Engineer: The binder covers two helices and the adjoining loops of an MPN domain-containing protein from Bacillales, a surface of hydrophobic side chains bordered by charged ones.

The target sequence is: MKRINVYSVELVRDKAALYDIESKKVNSPDAAYDIIEKVFSLSRKPNEHFGMLALNTKNEIVGAHLIFAGSVNSSVVHPREVFQRALLNNATSIIVFHNHPSGKPDPSREDIEVTRRLQEAGRIVGIELLDHIIIGDGTYYSLKAKGHMA

The starting minibinder, 67 residues long, is: GKFNMSLEDFKDPEKRKKILAEFKERAIKEFAEPGKLTEEEIDGILDAIDKAKDHERVFKNLMELLN

This is the structural model for those sequences.
């Protein structure tokens, strides 16, 4: 008899917790920023973290994900990793986010390019990327609100 | 051309892989410009679709893109 290890890929709920938020509906960048910071406190992290909010058809959060730790660029942020998680969560739309430990939320050229690549991937998957929120020190930058998302 | 493929075909793993391979060829042509997805990124997304649990939803979206 020989041992064979069989593996699969699935979502595992890391935790469920109560958060002091008024609503699970994400109808604005302010709402997204508030939820991201209450769940993950990214403004307090010493390095970059990249993540995703999975949303249902009512724009309510069905899952919150931290995906990467380390510098955000097109060689690290893989559309497969984002949308695999979104599909497993049955998201109809997503919001992506990351922090700038410098405290300045202004996007780099790489941030804008990653966002556009994720938009195109979302069209193929059928899961709309609604926004990319960059978190600084007590402030944020919405790429959607600032016209970087067509 | 229209693709004459059914949801039942897409639920079959072997037929699904062929459908996704045909889609990949069209997606590469559509994403030829700089700043769009690379072929490797397209492969990764199609792999995520192949492994998705809700085949009906991803199939309907693919059919909308092809038509």

How do they meet?

Analyst: Every structure and binding effect here is inferred by computation rather than observed. Binder Phe23, Phe31, Ile45, Ile49 and Leu65 gather around target Ile124. On binder helix 3, Glu41 and Asp47 form salt bridges with target Arg117 and Arg80, respectively, while helix 4 makes hydrogen bonds to the target's backbone.

Engineer: What happens with L37A in a loop and E41D in helix 3?

Analyst: The modelled interface deteriorates sharply. Binder Leu37 rests against target Arg117, Glu120 and Ala121, whereas alanine only grazes Glu120. Binder Asp41 keeps the salt bridge, but Phe31 loses target Glu120, and the binder's Lys36 backbone loses its hydrogen bond to target Arg117. Removing leucine's bulk probably loosens the loop, though the shorter acid may contribute.

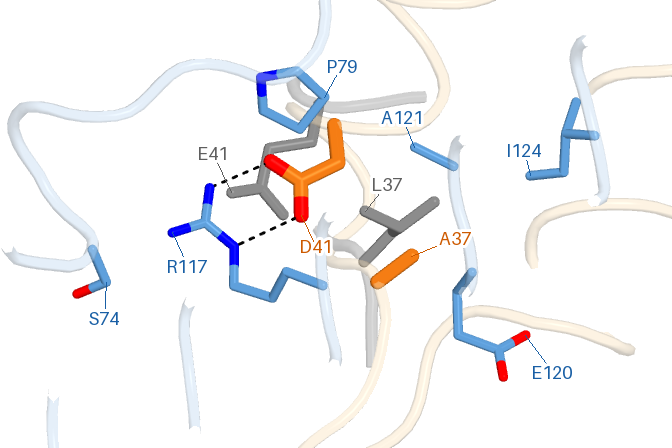
L37A and E41D near target Pro79, Arg117, Glu120 and Ala121, with old side chains gray, new ones orange and target residues blue. In every panel, a dashed line is a polar contact in that particular model; the description keeps to bonds found in a majority of the models.

Engineer: And L37R with N61S in helix 4?

Analyst: That candidate comes out far behind the start in the prediction. It has no reliable placement, so its contacts are unknown. Arginine would bring positive charge close to target Arg117, and serine may be too short for the hydrogen bonds that binder Asn61 makes to the backbone of target Arg123 and Ile124.

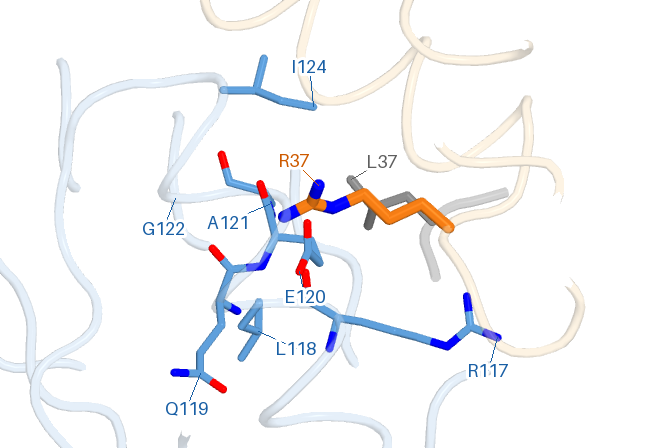
L37R laid onto the earlier design's pose, beside target Arg117, Glu120 and Ala121.

Engineer: How about I49V and K51Q, both in helix 3?

Analyst: The prediction is about level, so the starting design stays. The smaller valine keeps target Val125 but gives up Ile124. Glutamine removes a positive charge near target Arg80, yet only brushes that residue and Gln84. These effects may be small, or they may cancel.

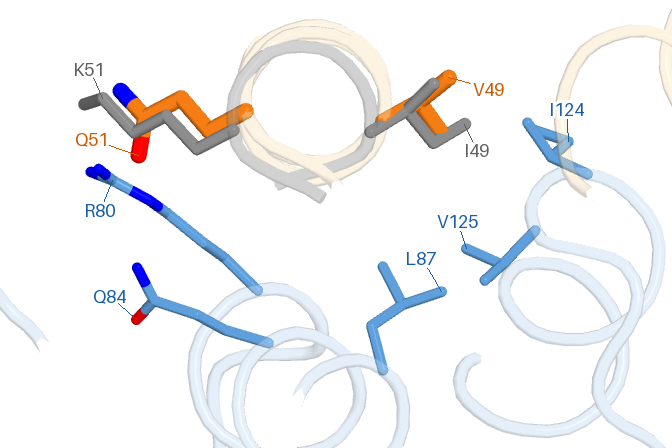
I49V and K51Q with target Arg80, Gln84, Ile124 and Val125.

Engineer: What do the loop edits L37Y and A52G do?

Analyst: The modelled interface deteriorates badly, and no dependable arrangement emerges. Tyrosine's ring may not fit where leucine meets target Arg117, Glu120 and Ala121. Glycine removes the methyl group that touches target Leu87 and makes the backbone more flexible, so either edit could be responsible.

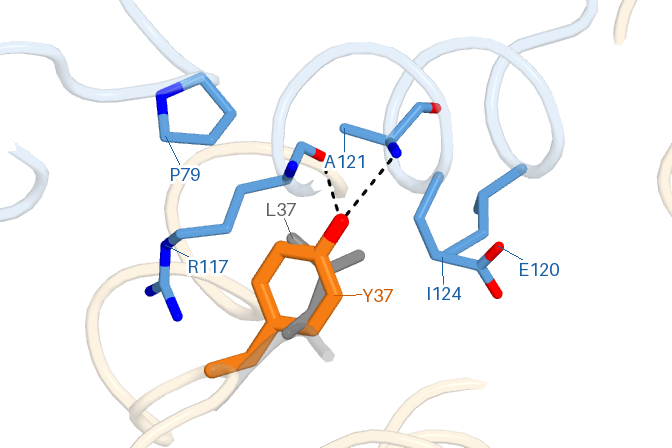
L37Y beside target Arg117, Glu120 and Ala121.

Engineer: What about E41P in helix 3 with R57E in helix 4?

Analyst: This pair falls far behind in the prediction, with its position on the target uncertain. Proline cannot form the salt bridge to target Arg117 and can distort a helix. Binder Arg57 originally hydrogen-bonds to the backbone of target Ala91 and lies against Ile127; glutamate reverses the charge and cannot donate such a bond. Either loss is a plausible cause.

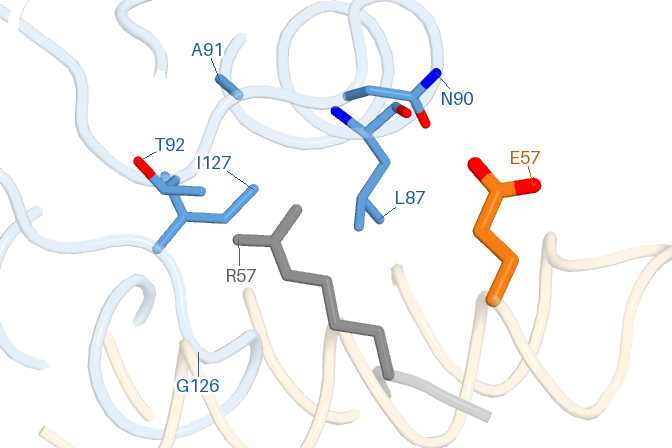
R57E laid onto the earlier design's pose, near target Ala91, Thr92 and Ile127.

Engineer: How does F23W in helix 2 fare alone?

Analyst: It roughly ties with the start in the prediction and is not kept. Phenylalanine touches target Ile124, while tryptophan finds no lasting contact, and binder Arg57 also slips off target Ile127. That suggests neither contact is essential.

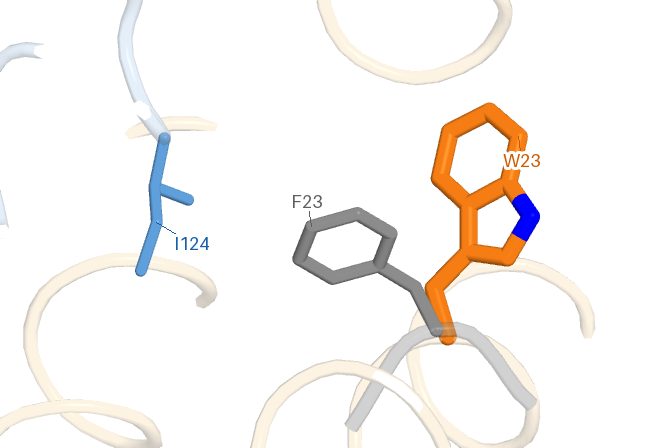
F23W with target Ile124.

Engineer: And A27L in helix 2 with L62M in helix 4?

Analyst: The modelled interface improves, making this the best design so far. Binder Ala27 has no stable contact, but leucine reaches target Ile124, which Met62 of the binder only skims, as its predecessor does. Meanwhile binder Phe23, Phe31 and Ile45 lose target Ile124, Glu120 and Phe83, respectively. Leucine's hydrophobic reach is a likely explanation, although the edits are not separated. Both carry forward.

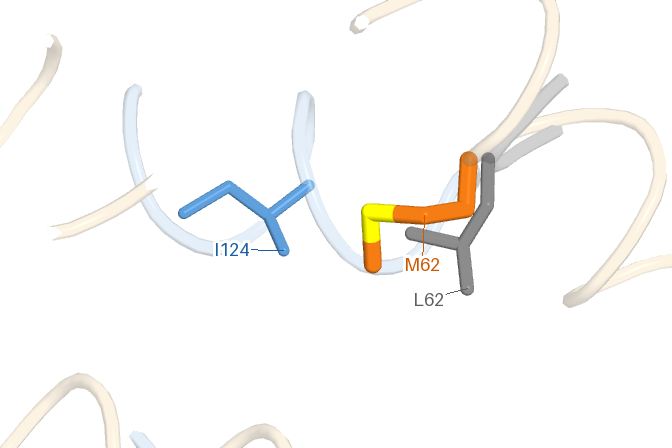
L62M with target Ile124.

Engineer: On that background, what does the loop edit K53L do?

Analyst: It comes out behind in the prediction and is dropped. Both side chains lie against target Leu88. Binder Phe23, Asp47 and Arg57 gain contacts with target Ile124, Arg80 and Asn90, respectively, but binder Asn61 loses its hydrogen bond to the backbone of target Arg123. That loss may matter, though the contacts give no clear explanation.

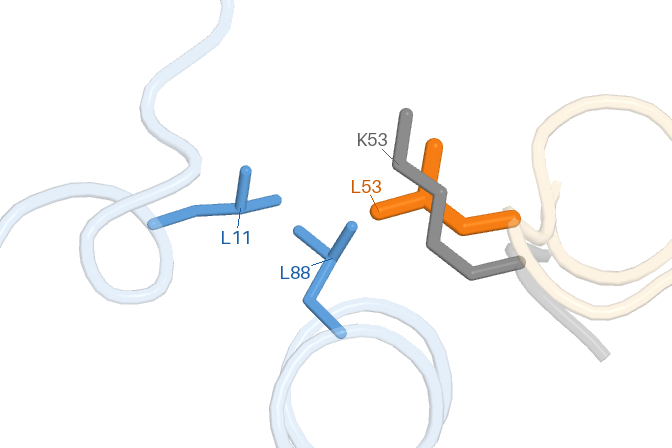
K53L near target Leu11 and Leu88.

Engineer: What if I49V is paired with N61H?

Analyst: This candidate comes out ahead in the prediction and becomes the best design so far. Histidine keeps the hydrogen bond to the backbone of target Arg123, trades the one at Ile124 for Gly126, and lies against Val125 as well as Gly126. Binder Val58 also gains target Val125, while binder position 49 makes only glancing contact before and after. A ring that both packs and hydrogen-bonds may suit this helix end, but the credit belongs to the pair.

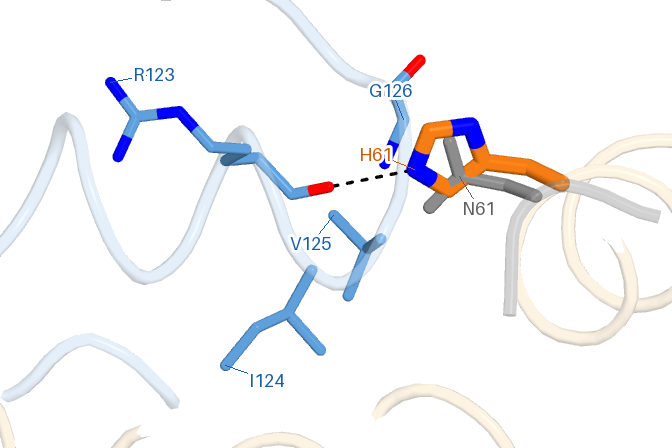
N61H beside target Arg123, Ile124, Val125 and Gly126.

Engineer: How do G35S in the loop and K51E fare?

Analyst: The modelled interface deteriorates, so neither stays. Binder Lys51 hardly engages the target, whereas glutamate forms a salt bridge with target Arg80 and a hydrogen bond to Gln84. Serine grazes target Glu120. Binder Phe23 replaces Phe31 against target Ile124, and binder Ile45 gains target Val125. Perhaps losing glycine's flexibility disturbs the loop; the attractive new contacts do not explain the result.

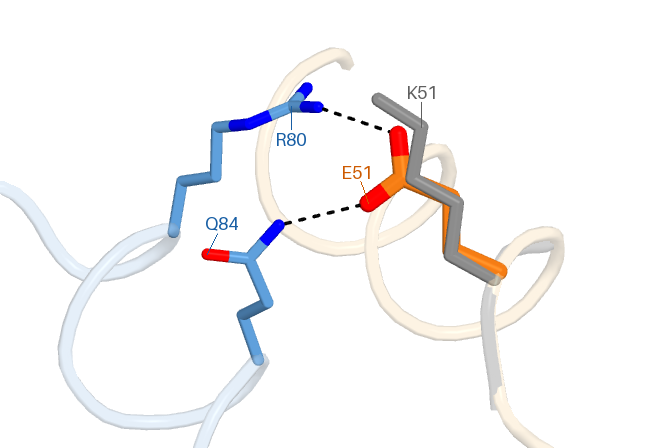
K51E with target Arg80 and Gln84.

Engineer: What about P34A, in the same loop?

Analyst: The modelled interface improves, and the edit joins the best design so far. Neither proline nor alanine holds a contact with the target. Nearby, binder Lys36 settles against target Glu120 and loses its backbone hydrogen bond to target Arg117, while binder Leu37 leaves target Ala121. The benefit is presumably indirect, with the loop sitting differently once proline's ring is gone.

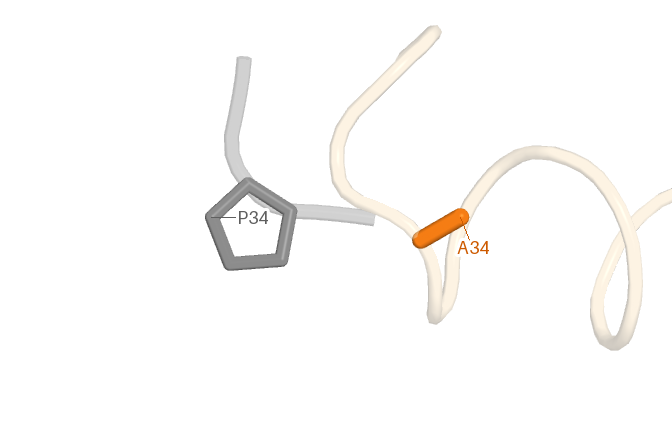
P34A with the old binder laid onto the new pose and no target residue near enough to draw.

Engineer: And E25P in helix 2 with K51G?

Analyst: The prediction hardly moves, and the pair is left out. Binder position 25 has no persistent target contact either way. Lysine brushes target Gln84 and Leu88, and glycine only Leu88. Both substitutions usually weaken helices, so the tolerance may reflect how little these positions give the interface.

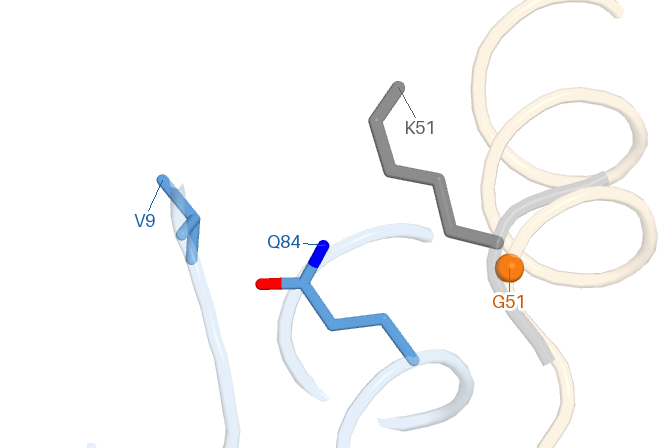
K51G near target Val9 and Gln84.

Engineer: What does K51T do by itself?

Analyst: It comes out about even in the prediction, so lysine stays. Threonine turns a faint contact with target Gln84 into a hydrogen bond, and binder Arg57 switches its backbone partner from target Gly126 to Asn90. A new hydrogen bond may gain little when it replaces bonds to water.

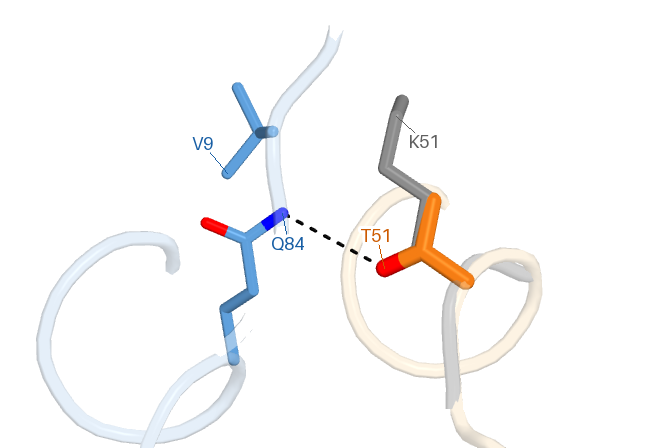
K51T near target Val9 and Gln84.

Engineer: How about H61Y and M62K in helix 4?

Analyst: The modelled interface deteriorates greatly. Tyrosine loses histidine's hydrogen bonds to the backbone of target Arg123 and Gly126, leaving a light touch on Gly126, which the new lysine also contacts. Binder Arg57 shifts from target Thr92 and Gly126 to Asn90, and binder Val58 leaves target Leu87. Tyrosine may be too long for these bonds, and lysine adds charge beside a hydrophobic patch.

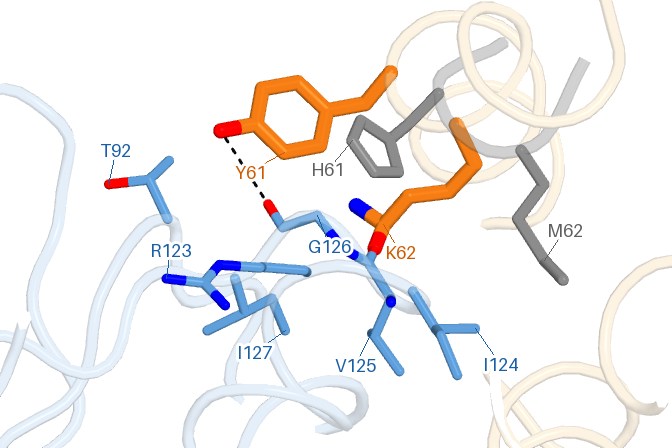
H61Y and M62K with target Thr92 and Arg123 through Ile127.

Engineer: And H61N with M62L at those positions?

Analyst: The modelled interface holds steady, and the best design so far is unchanged. Both edits restore starting residues. Asparagine hydrogen-bonds to the backbone of target Arg123 and Ile124, and leucine sits more closely against Ile124 than methionine does. Binder Phe31 gains target Glu120, while binder Val58 loses target Leu87. Histidine and methionine therefore seem replaceable here, at least together.

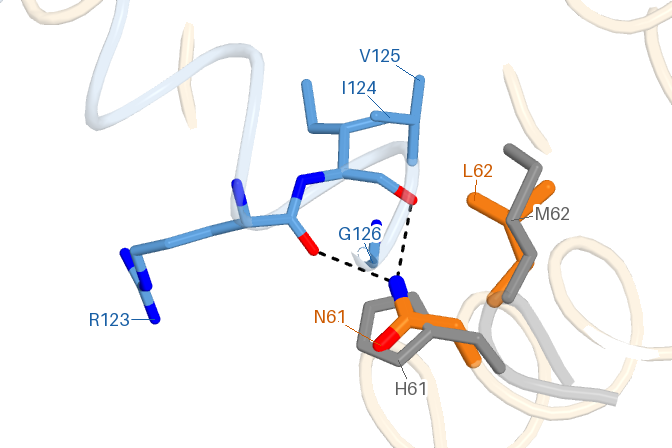
H61N and M62L beside target Arg123 through Gly126.

Engineer: What happens with G35Y and K36Y in the loop?

Analyst: That candidate lands far behind in the prediction. The binder's backbone hydrogen bond at position 36 moves from target Arg116 to Glu120, as does the faint contact from binder position 35. Binder Phe23, Leu37 and Ile45 gain packing, but Val58 loses target Leu87 and Val125, and binder Leu65 loses target Ile124. The bulky rings may reposition the binder at the expense of helix 4.

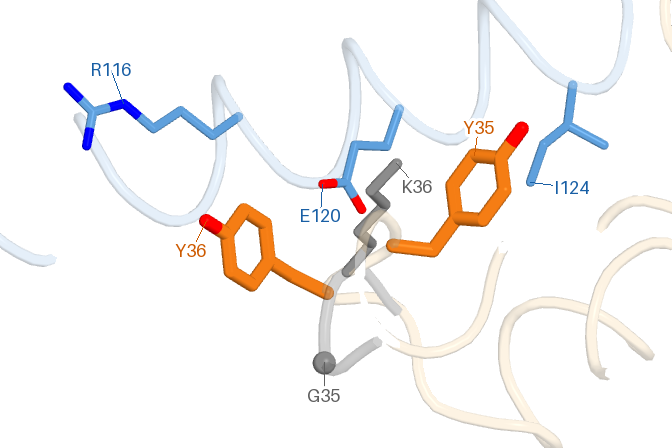
G35Y and K36Y near target Arg116, Glu120 and Ile124.

Engineer: Which design is best overall?

Analyst: The one carrying A27L, P34A, I49V, N61H and L62M. It comes out far ahead of the start, with a confidently predicted interface.

Its sequence is: GKFNMSLEDFKDPEKRKKILAEFKERLIKEFAEAGKLTEEEIDGILDAVDKAKDHERVFKHMMELLN

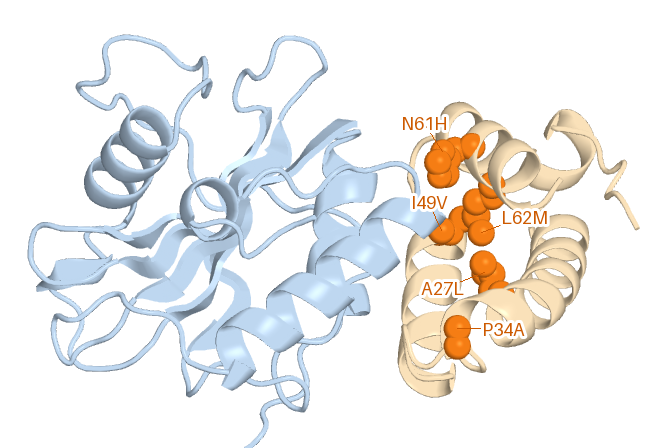
The whole final complex, with the target pale blue, the binder pale orange and side chains that differ from the start as orange spheres.

Engineer: So what does this target want from a binder?

Analyst: The predictions favor hydrophobic cover for target Ile124 and Val125, supplied by binder Leu27, Phe31, Ile45, Val58 and Leu65. At the border, the binder's acidic Glu41 and Asp47 pair with target Arg117 and Arg80. The target backbone from Arg123 to Gly126 suits a compact hydrogen-bonding side chain, histidine or asparagine, at binder position 61, with Arg57 alongside. In the binder's loop, they favor alanine over proline at 34 and a medium-sized hydrophobic leucine at 37. Binder position 51 accepts several residues without clear benefit.

They lean against small, charged or aromatic replacements for binder Leu37, larger residues at Gly35 and Lys36, proline at 41, glycine at 52, an acid at 57, serine or tyrosine at 61, and lysine at 62. Those cautions all come from paired edits, so individual blame is uncertain. Only leucine at binder position 53 is disfavored on its own.